Side-chain replacements in a minibinder against cytochrome c

The binder covers a largely nonpolar surface of an Acetobacteraceae cytochrome c, where a helical stretch bearing a tryptophan lies beside loops containing proline, methionine and phenylalanine. All structures and binding effects described here are computed, and none is measured.

Target sequence: MATAQGAPAQEGGKLDVNQLFAGTCGWCHSDGGRVAGKGPKLMDTERSDEFIRNRIRNGKEGAMPAFGQMFSDADIDAIIKYIRTLKPDEG

Starting binder, 90 residues: SREADIEQLREVIEVLSEVIEKRRRGEKVTNEEMLRKVERVQNKYAPHVTNRYVRIFVLFIRQVIIEGFPLDNKDLRYWRKALKLLLAQQ

In silico complex, binder last:
Amino acid sequence: MATAQGAPAQEGGKLDVNQLFAGTCGWCHSDGGRVAGKGPKLMDTERSDEFIRNRIRNGKEGAMPAFGQMFSDADIDAIIKYIRTLKPDEG
Amino acid sequence: SREADIEQLREVIEVLSEVIEKRRRGEKVTNEEMLRKVERVQNKYAPHVTNRYVRIFVLFIRQVIIEGFPLDNKDLRYWRKALKLLLAQQ
Repeated sequence: MATAQGAPAQEGGKLDVNQLFAGTCGWCHSDGGRVAGKGPKLMDTERSDEFIRNRIRNGKEGAMPAFGQMFSDADIDAIIKYIRTLKPDEG
Repeated sequence: SREADIEQLREVIEVLSEVIEKRRRGEKVTNEEMLRKVERVQNKYAPHVTNRYVRIFVLFIRQVIIEGFPLDNKDLRYWRKALKLLLAQQ
């Protein structure tokens, strides 16, 4: 009866946001989002969750690419949670 | 497959290295030309790529180029370094 062995039942569970910040997000949001670079610092942002969700999904022309085709809503929520938990030099 | 994940990463790294070298020599390499090369690699391996972060990174590179972001050699070296780290994890 174990016919599902080795097959992903879901998109591999929890998104590893640190992996994303190592390459994609981190290209603009430096130091895992703790420092501004091409894009703003994310740690301690005063933007609402809804603002962040829309910005990730839809981007902003000339400033941030749209990620809506790459991330599900659950993925975006995981990214927002990561941003809200950022702390200085947490490692 | 894991093999396809590895080969796609290697070939994208090669594309970036080629563009970096050409630009260092003063050769103009357009974002459209770079996009075509990345798409060729993606088309070759994407049906067999299974690692999500490998897939996301290539999609991200394409999106950045399509949206017309300026990309200098510092940008390309950043991406190459990140892709090499991802490759080492495979």

The binder's third helix runs across target L20, T24 and M70. The following loop meets the target loop from G62 to P65, and the fourth helix lies against target W27. Each variant is compared with the template, the best design so far, which is initially the starting binder. Replacements are always in the binder.

1. With Y53->Q/F69->Y, predicted binding suffers. In the third helix, binder Y53 lies against target L15, D16, Q19 and L20, whereas glutamine keeps only the contacts with D16. In the binder's loop, Y69 trades the packing of F69 along target G62 to P65 for contact with W27 and a hydrogen bond to the A63 backbone. Both sites give up nonpolar contact, which probably outweighs the new polar bonding.

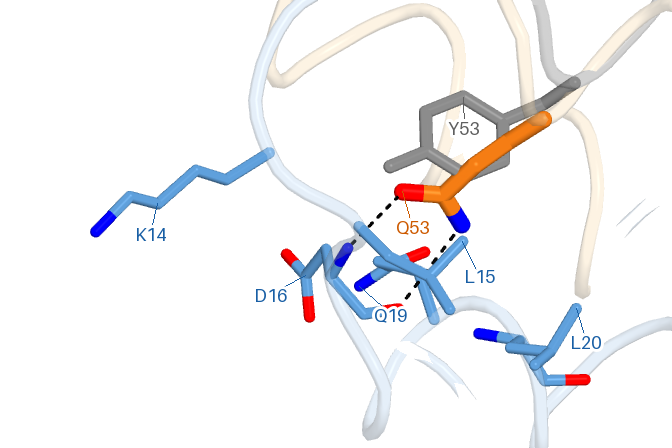
Y53->Q beside target L15, D16, Q19 and L20, with the old side chain gray, the new one orange and target residues blue. In every panel, a dashed line is a polar contact in that particular model; the description keeps to bonds found in a majority of the models.

2. Binding is evaluated for I56->V/F69->Y/D75->E, which hurts it in the prediction. In the template, binder I56 touches target L20 and F71, while binder D75 forms a hydrogen bond with target W27 and a salt bridge with K38. Valine shortens the first side chain and glutamate lengthens the second. The variant cannot be placed reliably on the target, so its contacts are unknown and no single replacement can be blamed.

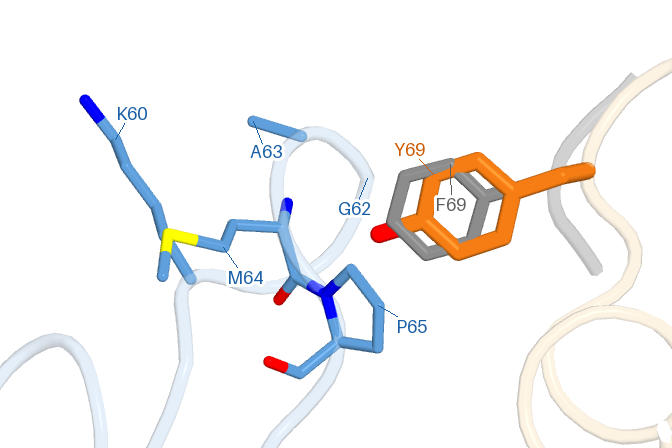
F69->Y beside target K60 and the loop from G62 to P65.

3. The predicted effect of Y53->M/R55->Y/A82->F, judged against the template, is a large improvement. Binder M53 gives up the tyrosine's contacts with target D16 but keeps L15, Q19 and L20. Binder Y55 only grazes target M1 and A4. In the fourth helix, where A82 hardly reaches the target, F82 rests on target Q19 and G23. Glycine leaves the helix surface open, so a ring plausibly fills vacant space, although the credit cannot be divided here. This variant becomes the template.

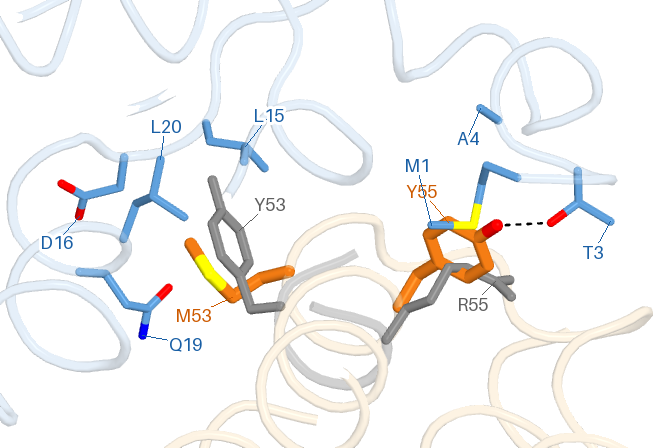
Y53->M and R55->Y with target M1, A4, L15, D16, Q19 and L20.

4. According to the prediction, L71->M makes the binder worse at holding the target. Both side chains touch target W27 from the binder's loop. Other contacts shift: binder I56, for example, gains target L20 and loses F71. These exchanges do not clearly explain the result, though the more compact leucine may brace the loop better.

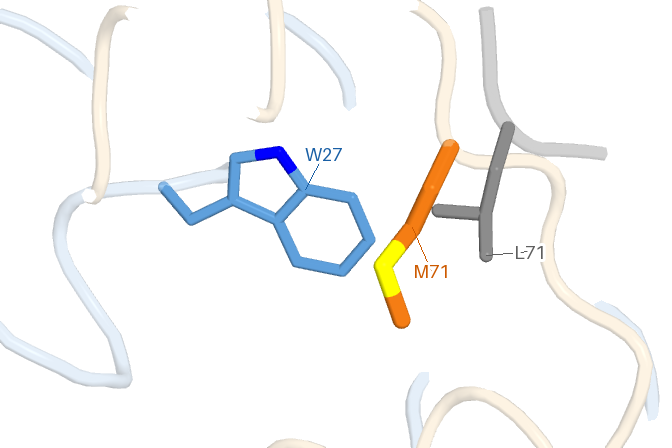
L71->M next to target W27.

5. With Q42->K/Y55->R, modelled binding improves, and both replacements are carried forward. Position 42, in the binder's second helix, has no lasting target contact as either residue. Restoring R55 removes the faint touch on target M1 and A4, and binder I56 regains target L20. The benefit seems indirect. Since Y55 is dispensable, the gain in variant 3 probably comes from M53, F82 or both.

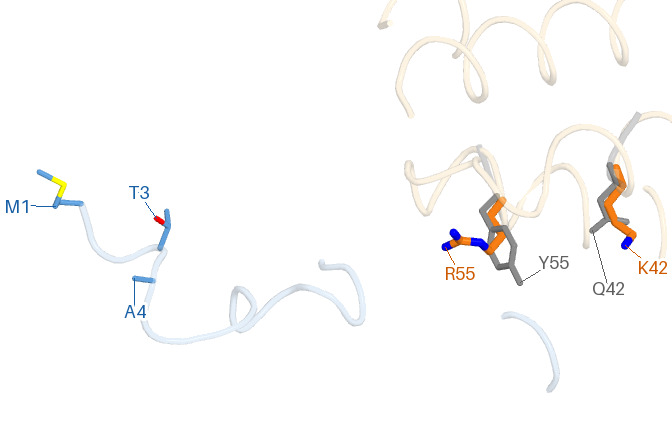
Y55->R and Q42->K, with target M1, T3 and A4.

6. Evaluated by prediction, E67->A/F69->A hurts binding severely. Binder E67, at the end of the third helix, lies on target P65 and forms a hydrogen bond with the A66 backbone, while F69 covers G62 to P65. Neither alanine maintains contact, and binder V64 also leaves target P65. Methyl groups appear too short to hold this target loop.

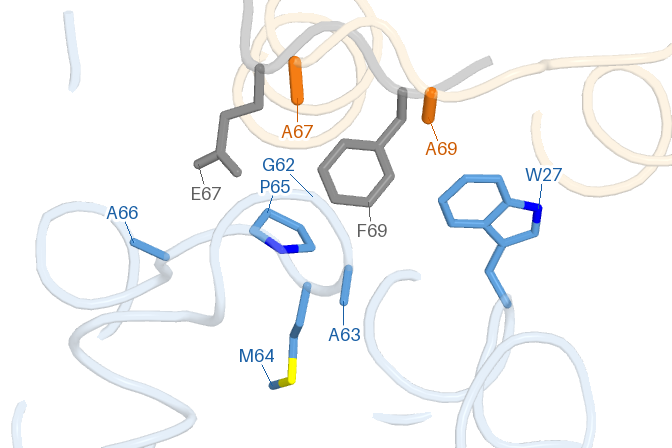
F69->A and E67->A near target W27 and residues G62 to A66.

7. The computed effect of W79->M is an improvement, and the variant becomes the template. Old and new side chains both reach target W27 from the fourth helix. With methionine, binder F69 also meets W27, I56 adds target M70, and F82 shifts from Q19 to A22, although V64 loses P65. A slimmer, flexible side chain may let its neighbours settle more closely around the target's tryptophan.

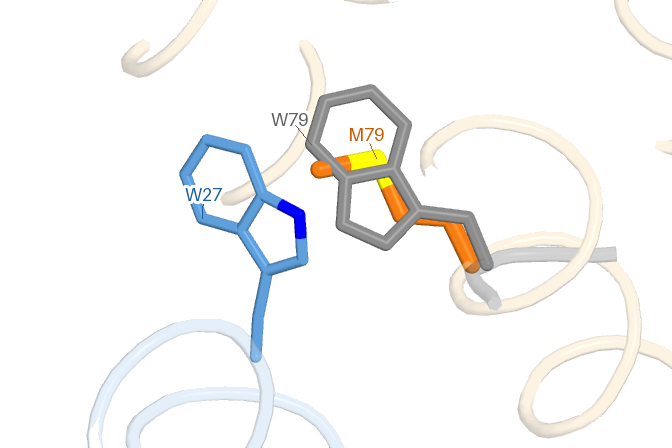
W79->M next to target W27.

8. M53->F is predicted to leave the binder far worse at holding the target. Phenylalanine keeps the methionine's contacts with target L15, Q19 and L20 and adds D16. However, binder R52 loses target L15 and F69 loses W27. The rigid ring may displace its surroundings, so touching more residues need not mean a better fit.

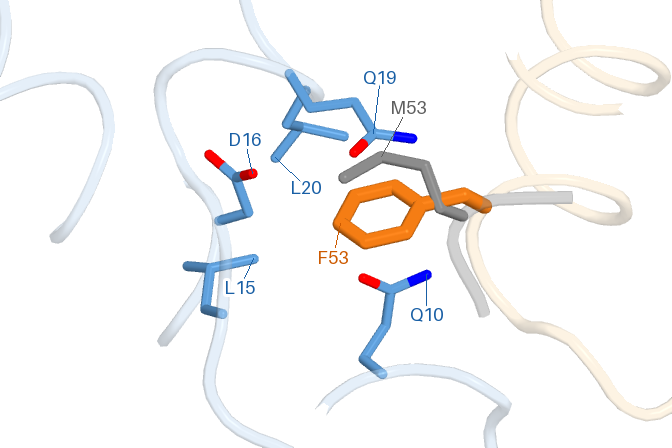
M53->F among target L15, D16, Q19 and L20.

9. With E67->Y/L86->F/Q89->E, predicted binding suffers greatly. Binder Y67 spreads along target G62 to P65 and exchanges the glutamate's bond to A66 for backbone hydrogen bonds at K60 and G62 to M64. In the fourth helix, F86 presses on target Q19, which leucine only brushes, and E89 keeps the hydrogen bond to Q19. Meanwhile binder R52, I56 and F57 lose target L15, F71 and T24, respectively. Gains at the edges may come at the expense of the third helix's seating.

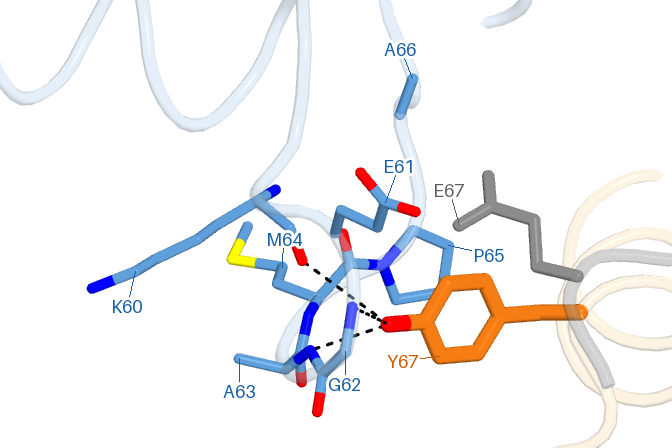
E67->Y along the target loop from K60 to A66.

10. When I6->K/R77->E is evaluated, it hurts computed binding. These positions, in the binder's first and fourth helices, have no persistent target contact before or after. Binder F69 loses target W27, but the contacts do not reveal why. Altered charge or helix packing within the binder could be responsible.

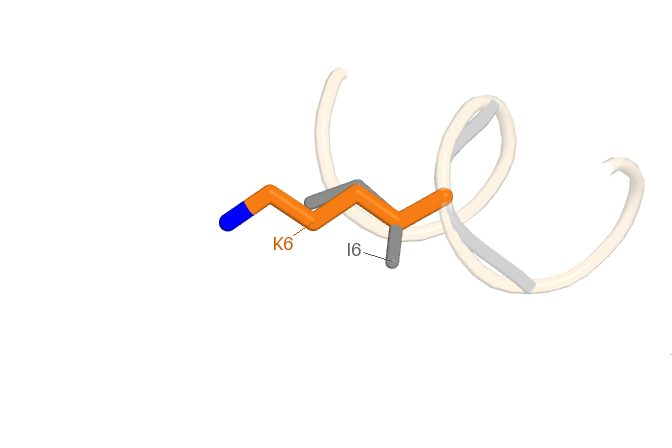
I6->K, with no target residue close enough to be drawn.

11. Judged against the template, the predicted effect of M53->I is a large reduction in binding. Isoleucine retains target Q19 and L20 but no longer reaches L15, and binder F69 loses target W27. Isoleucine is shorter than methionine and branches near the backbone. Together with variant 8, this suggests that the site needs reach and flexibility as well as nonpolar character.

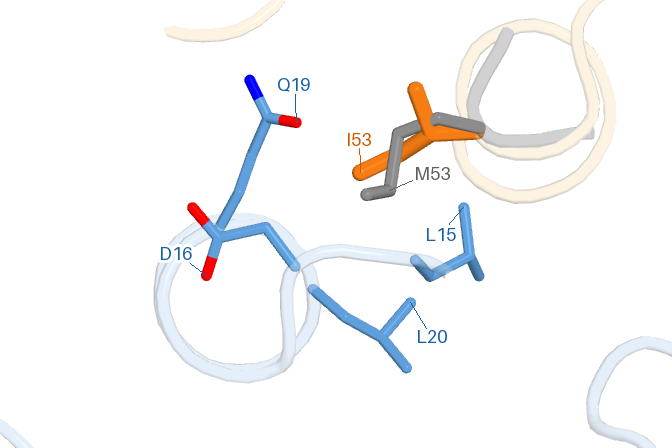
M53->I beside target L15, D16, Q19 and L20.

12. According to the prediction, D5->H/F69->L/Y78->L makes the binder much worse at holding the target. Binder D5, in the first helix, lies outside the interface. The template's F69 bridges target W27 and the G62 to P65 loop, while its Y78, in the fourth helix, rests on G26 and W27 and forms hydrogen bonds with the target backbone. No dependable arrangement emerges for the variant, so the loss of these rings is only a likely cause.

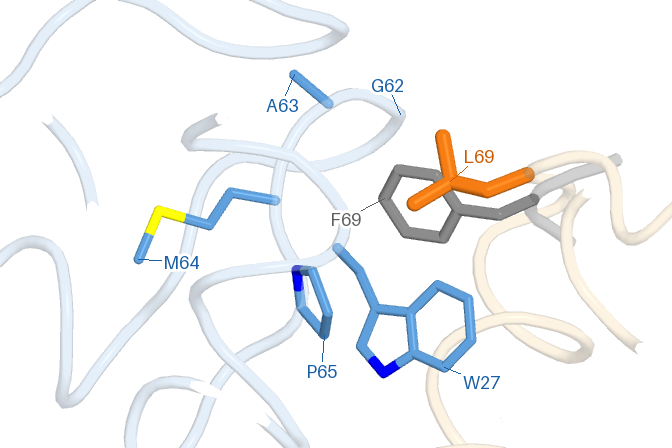
F69->L near target W27 and residues G62 to P65.

13. With F82->S/Q89->A, modelled binding falls sharply. Binder S82 touches target G23 and forms a hydrogen bond with its backbone, but lacks the phenylalanine's contact with A22. Binder A89 cannot keep the glutamine's hydrogen bond to target Q19. The result is consistent with a need for bulk at position 82, though the lost bond to Q19 may also contribute.

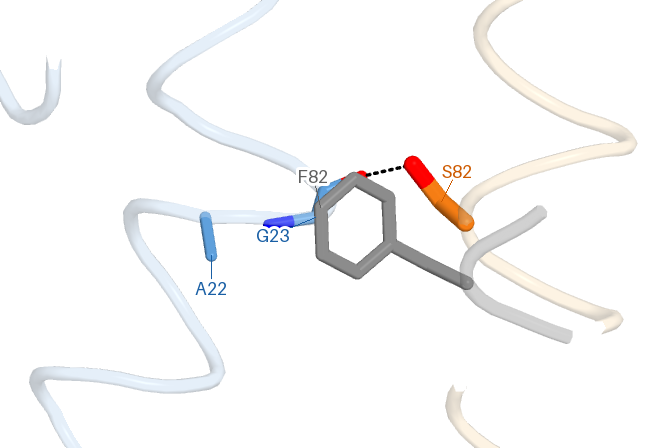
F82->S beside target A22 and G23.

14. Evaluation of D75->Q/Y78->F predicts serious harm to binding. Both new side chains still touch target W27. However, binder Q75 loses the aspartate's hydrogen bond to W27 and salt bridge to K38, and F78 lacks the tyrosine's bonds to the backbone of target A22, G26 and W27. Binder V64 and F69 also leave W27. The charge and the hydroxyl probably help fix the surrounding nonpolar contacts in place.

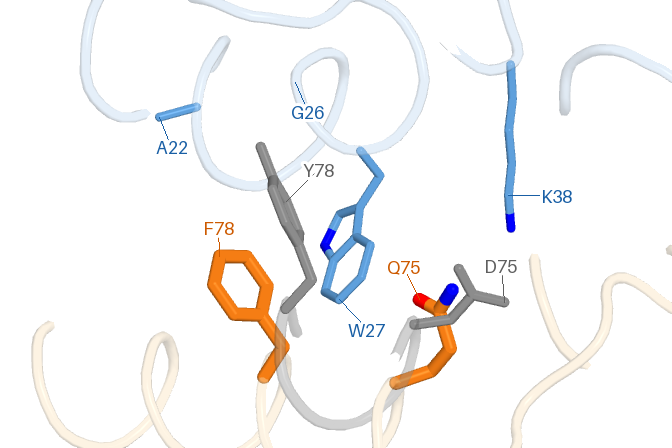
Y78->F and D75->Q with target A22, G26, W27 and K38.

15. The computed effect of F57->T/Y78->L is a large reduction in binding. In the template, binder F57 covers target Q19, G23 and T24 from the third helix, and Y78 holds the region around W27. Neither smaller residue stays in contact, and binder D75 loses its hydrogen bond to W27. This shallow helical surface seems to need large side chains to reach it.

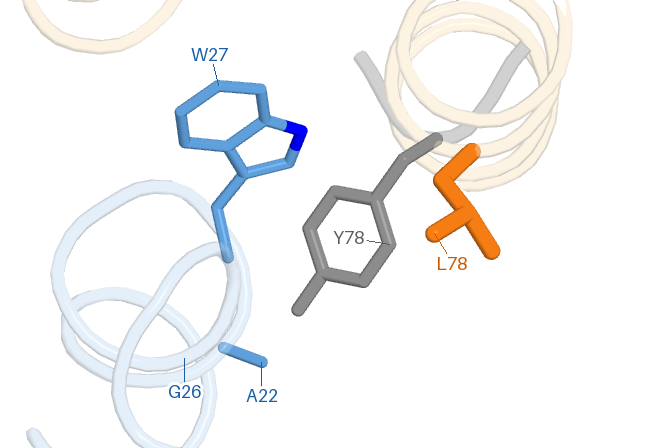
Y78->L near target A22, G26 and W27.

16. Y78->V is predicted to make the binder far worse at holding the target. Valine still touches target W27, but loses the tyrosine's contact with G26 and its backbone hydrogen bonds. Binder V64 and F69 leave W27 too, and F57 leaves target T24. This single replacement shows that Y78 matters in its own right, presumably through both its ring and its hydroxyl.

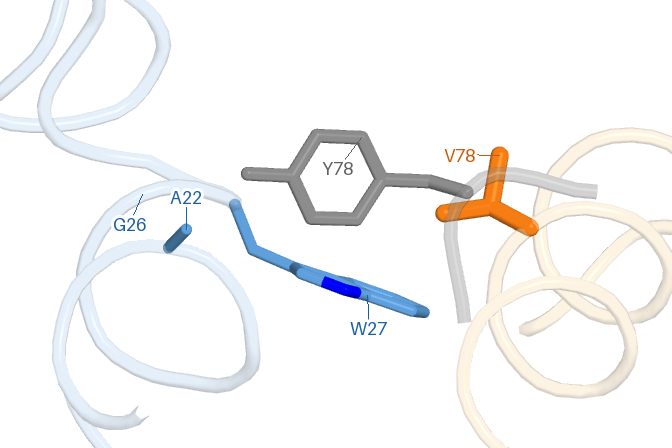
Y78->V beside target A22, G26 and W27.

17. With F60->Y/Q63->A/M79->Q, predicted binding suffers badly. Binder F60 sits in the middle of the interface against target T24, W27 and F67. Tyrosine adds a hydrogen bond to the T24 backbone but loses W27. The packing of binder residue 63 on target M70 and of residue 79 on W27 dwindles to a light touch. Reduced cover of this nonpolar centre is a plausible explanation, though the individual effects are unresolved.

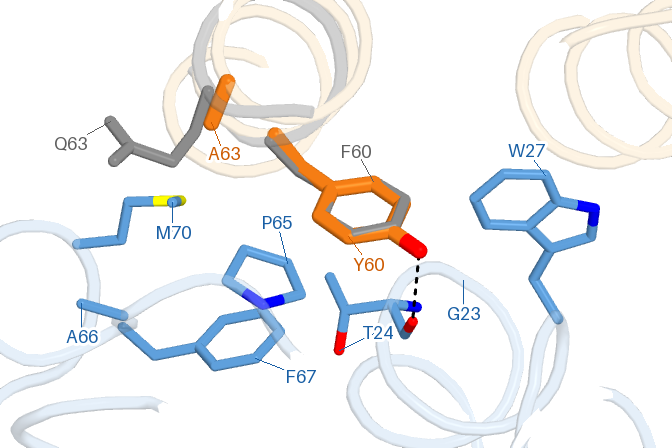
F60->Y and Q63->A with target T24, W27, F67 and M70.

The best design overall is variant 7, which carries Q42->K/Y53->M/W79->M/A82->F relative to the start. Its interface is modelled with confidence, and its predicted binding is far better than that of the starting binder.

Final sequence: SREADIEQLREVIEVLSEVIEKRRRGEKVTNEEMLRKVERVKNKYAPHVTNRMVRIFVLFIRQVIIEGFPLDNKDLRYMRKFLKLLLAQQ

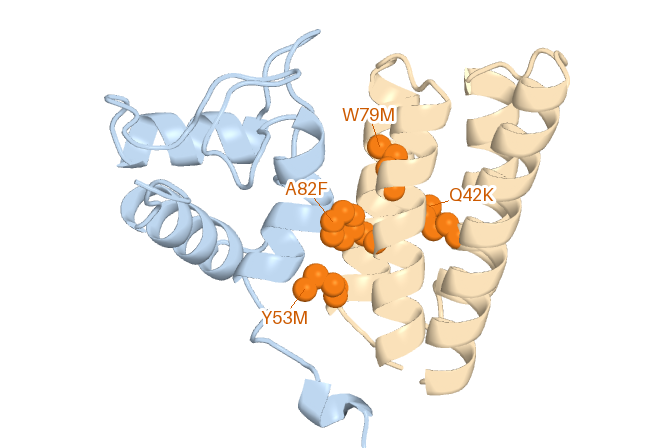
The whole final complex, with the target pale blue, the binder pale orange and side chains that differ from the start as orange spheres.

The predictions favor a binder that encloses target W27 with nonpolar side chains: F60, V64, F69, L71 and M79, with methionine preferred to tryptophan at 79 and leucine to methionine at 71. Binder Y78 supplies a ring and hydrogen bonds to the target backbone, and binder D75 links target W27 and K38. Along the target helix, the favored design has a flexible methionine at 53 for L15 and L20, and phenylalanines at 57 and 82 over G23. Binder I56, L59 and Q63 cover target M70, while E67 and F69 hold the loop around P65.

The predictions argue against phenylalanine or isoleucine at binder position 53, and against valine at 78. Evidence from combined replacements also discourages shrinking the other interface rings, removing the charge at 75, or accepting a new hydrogen bond at the cost of established packing.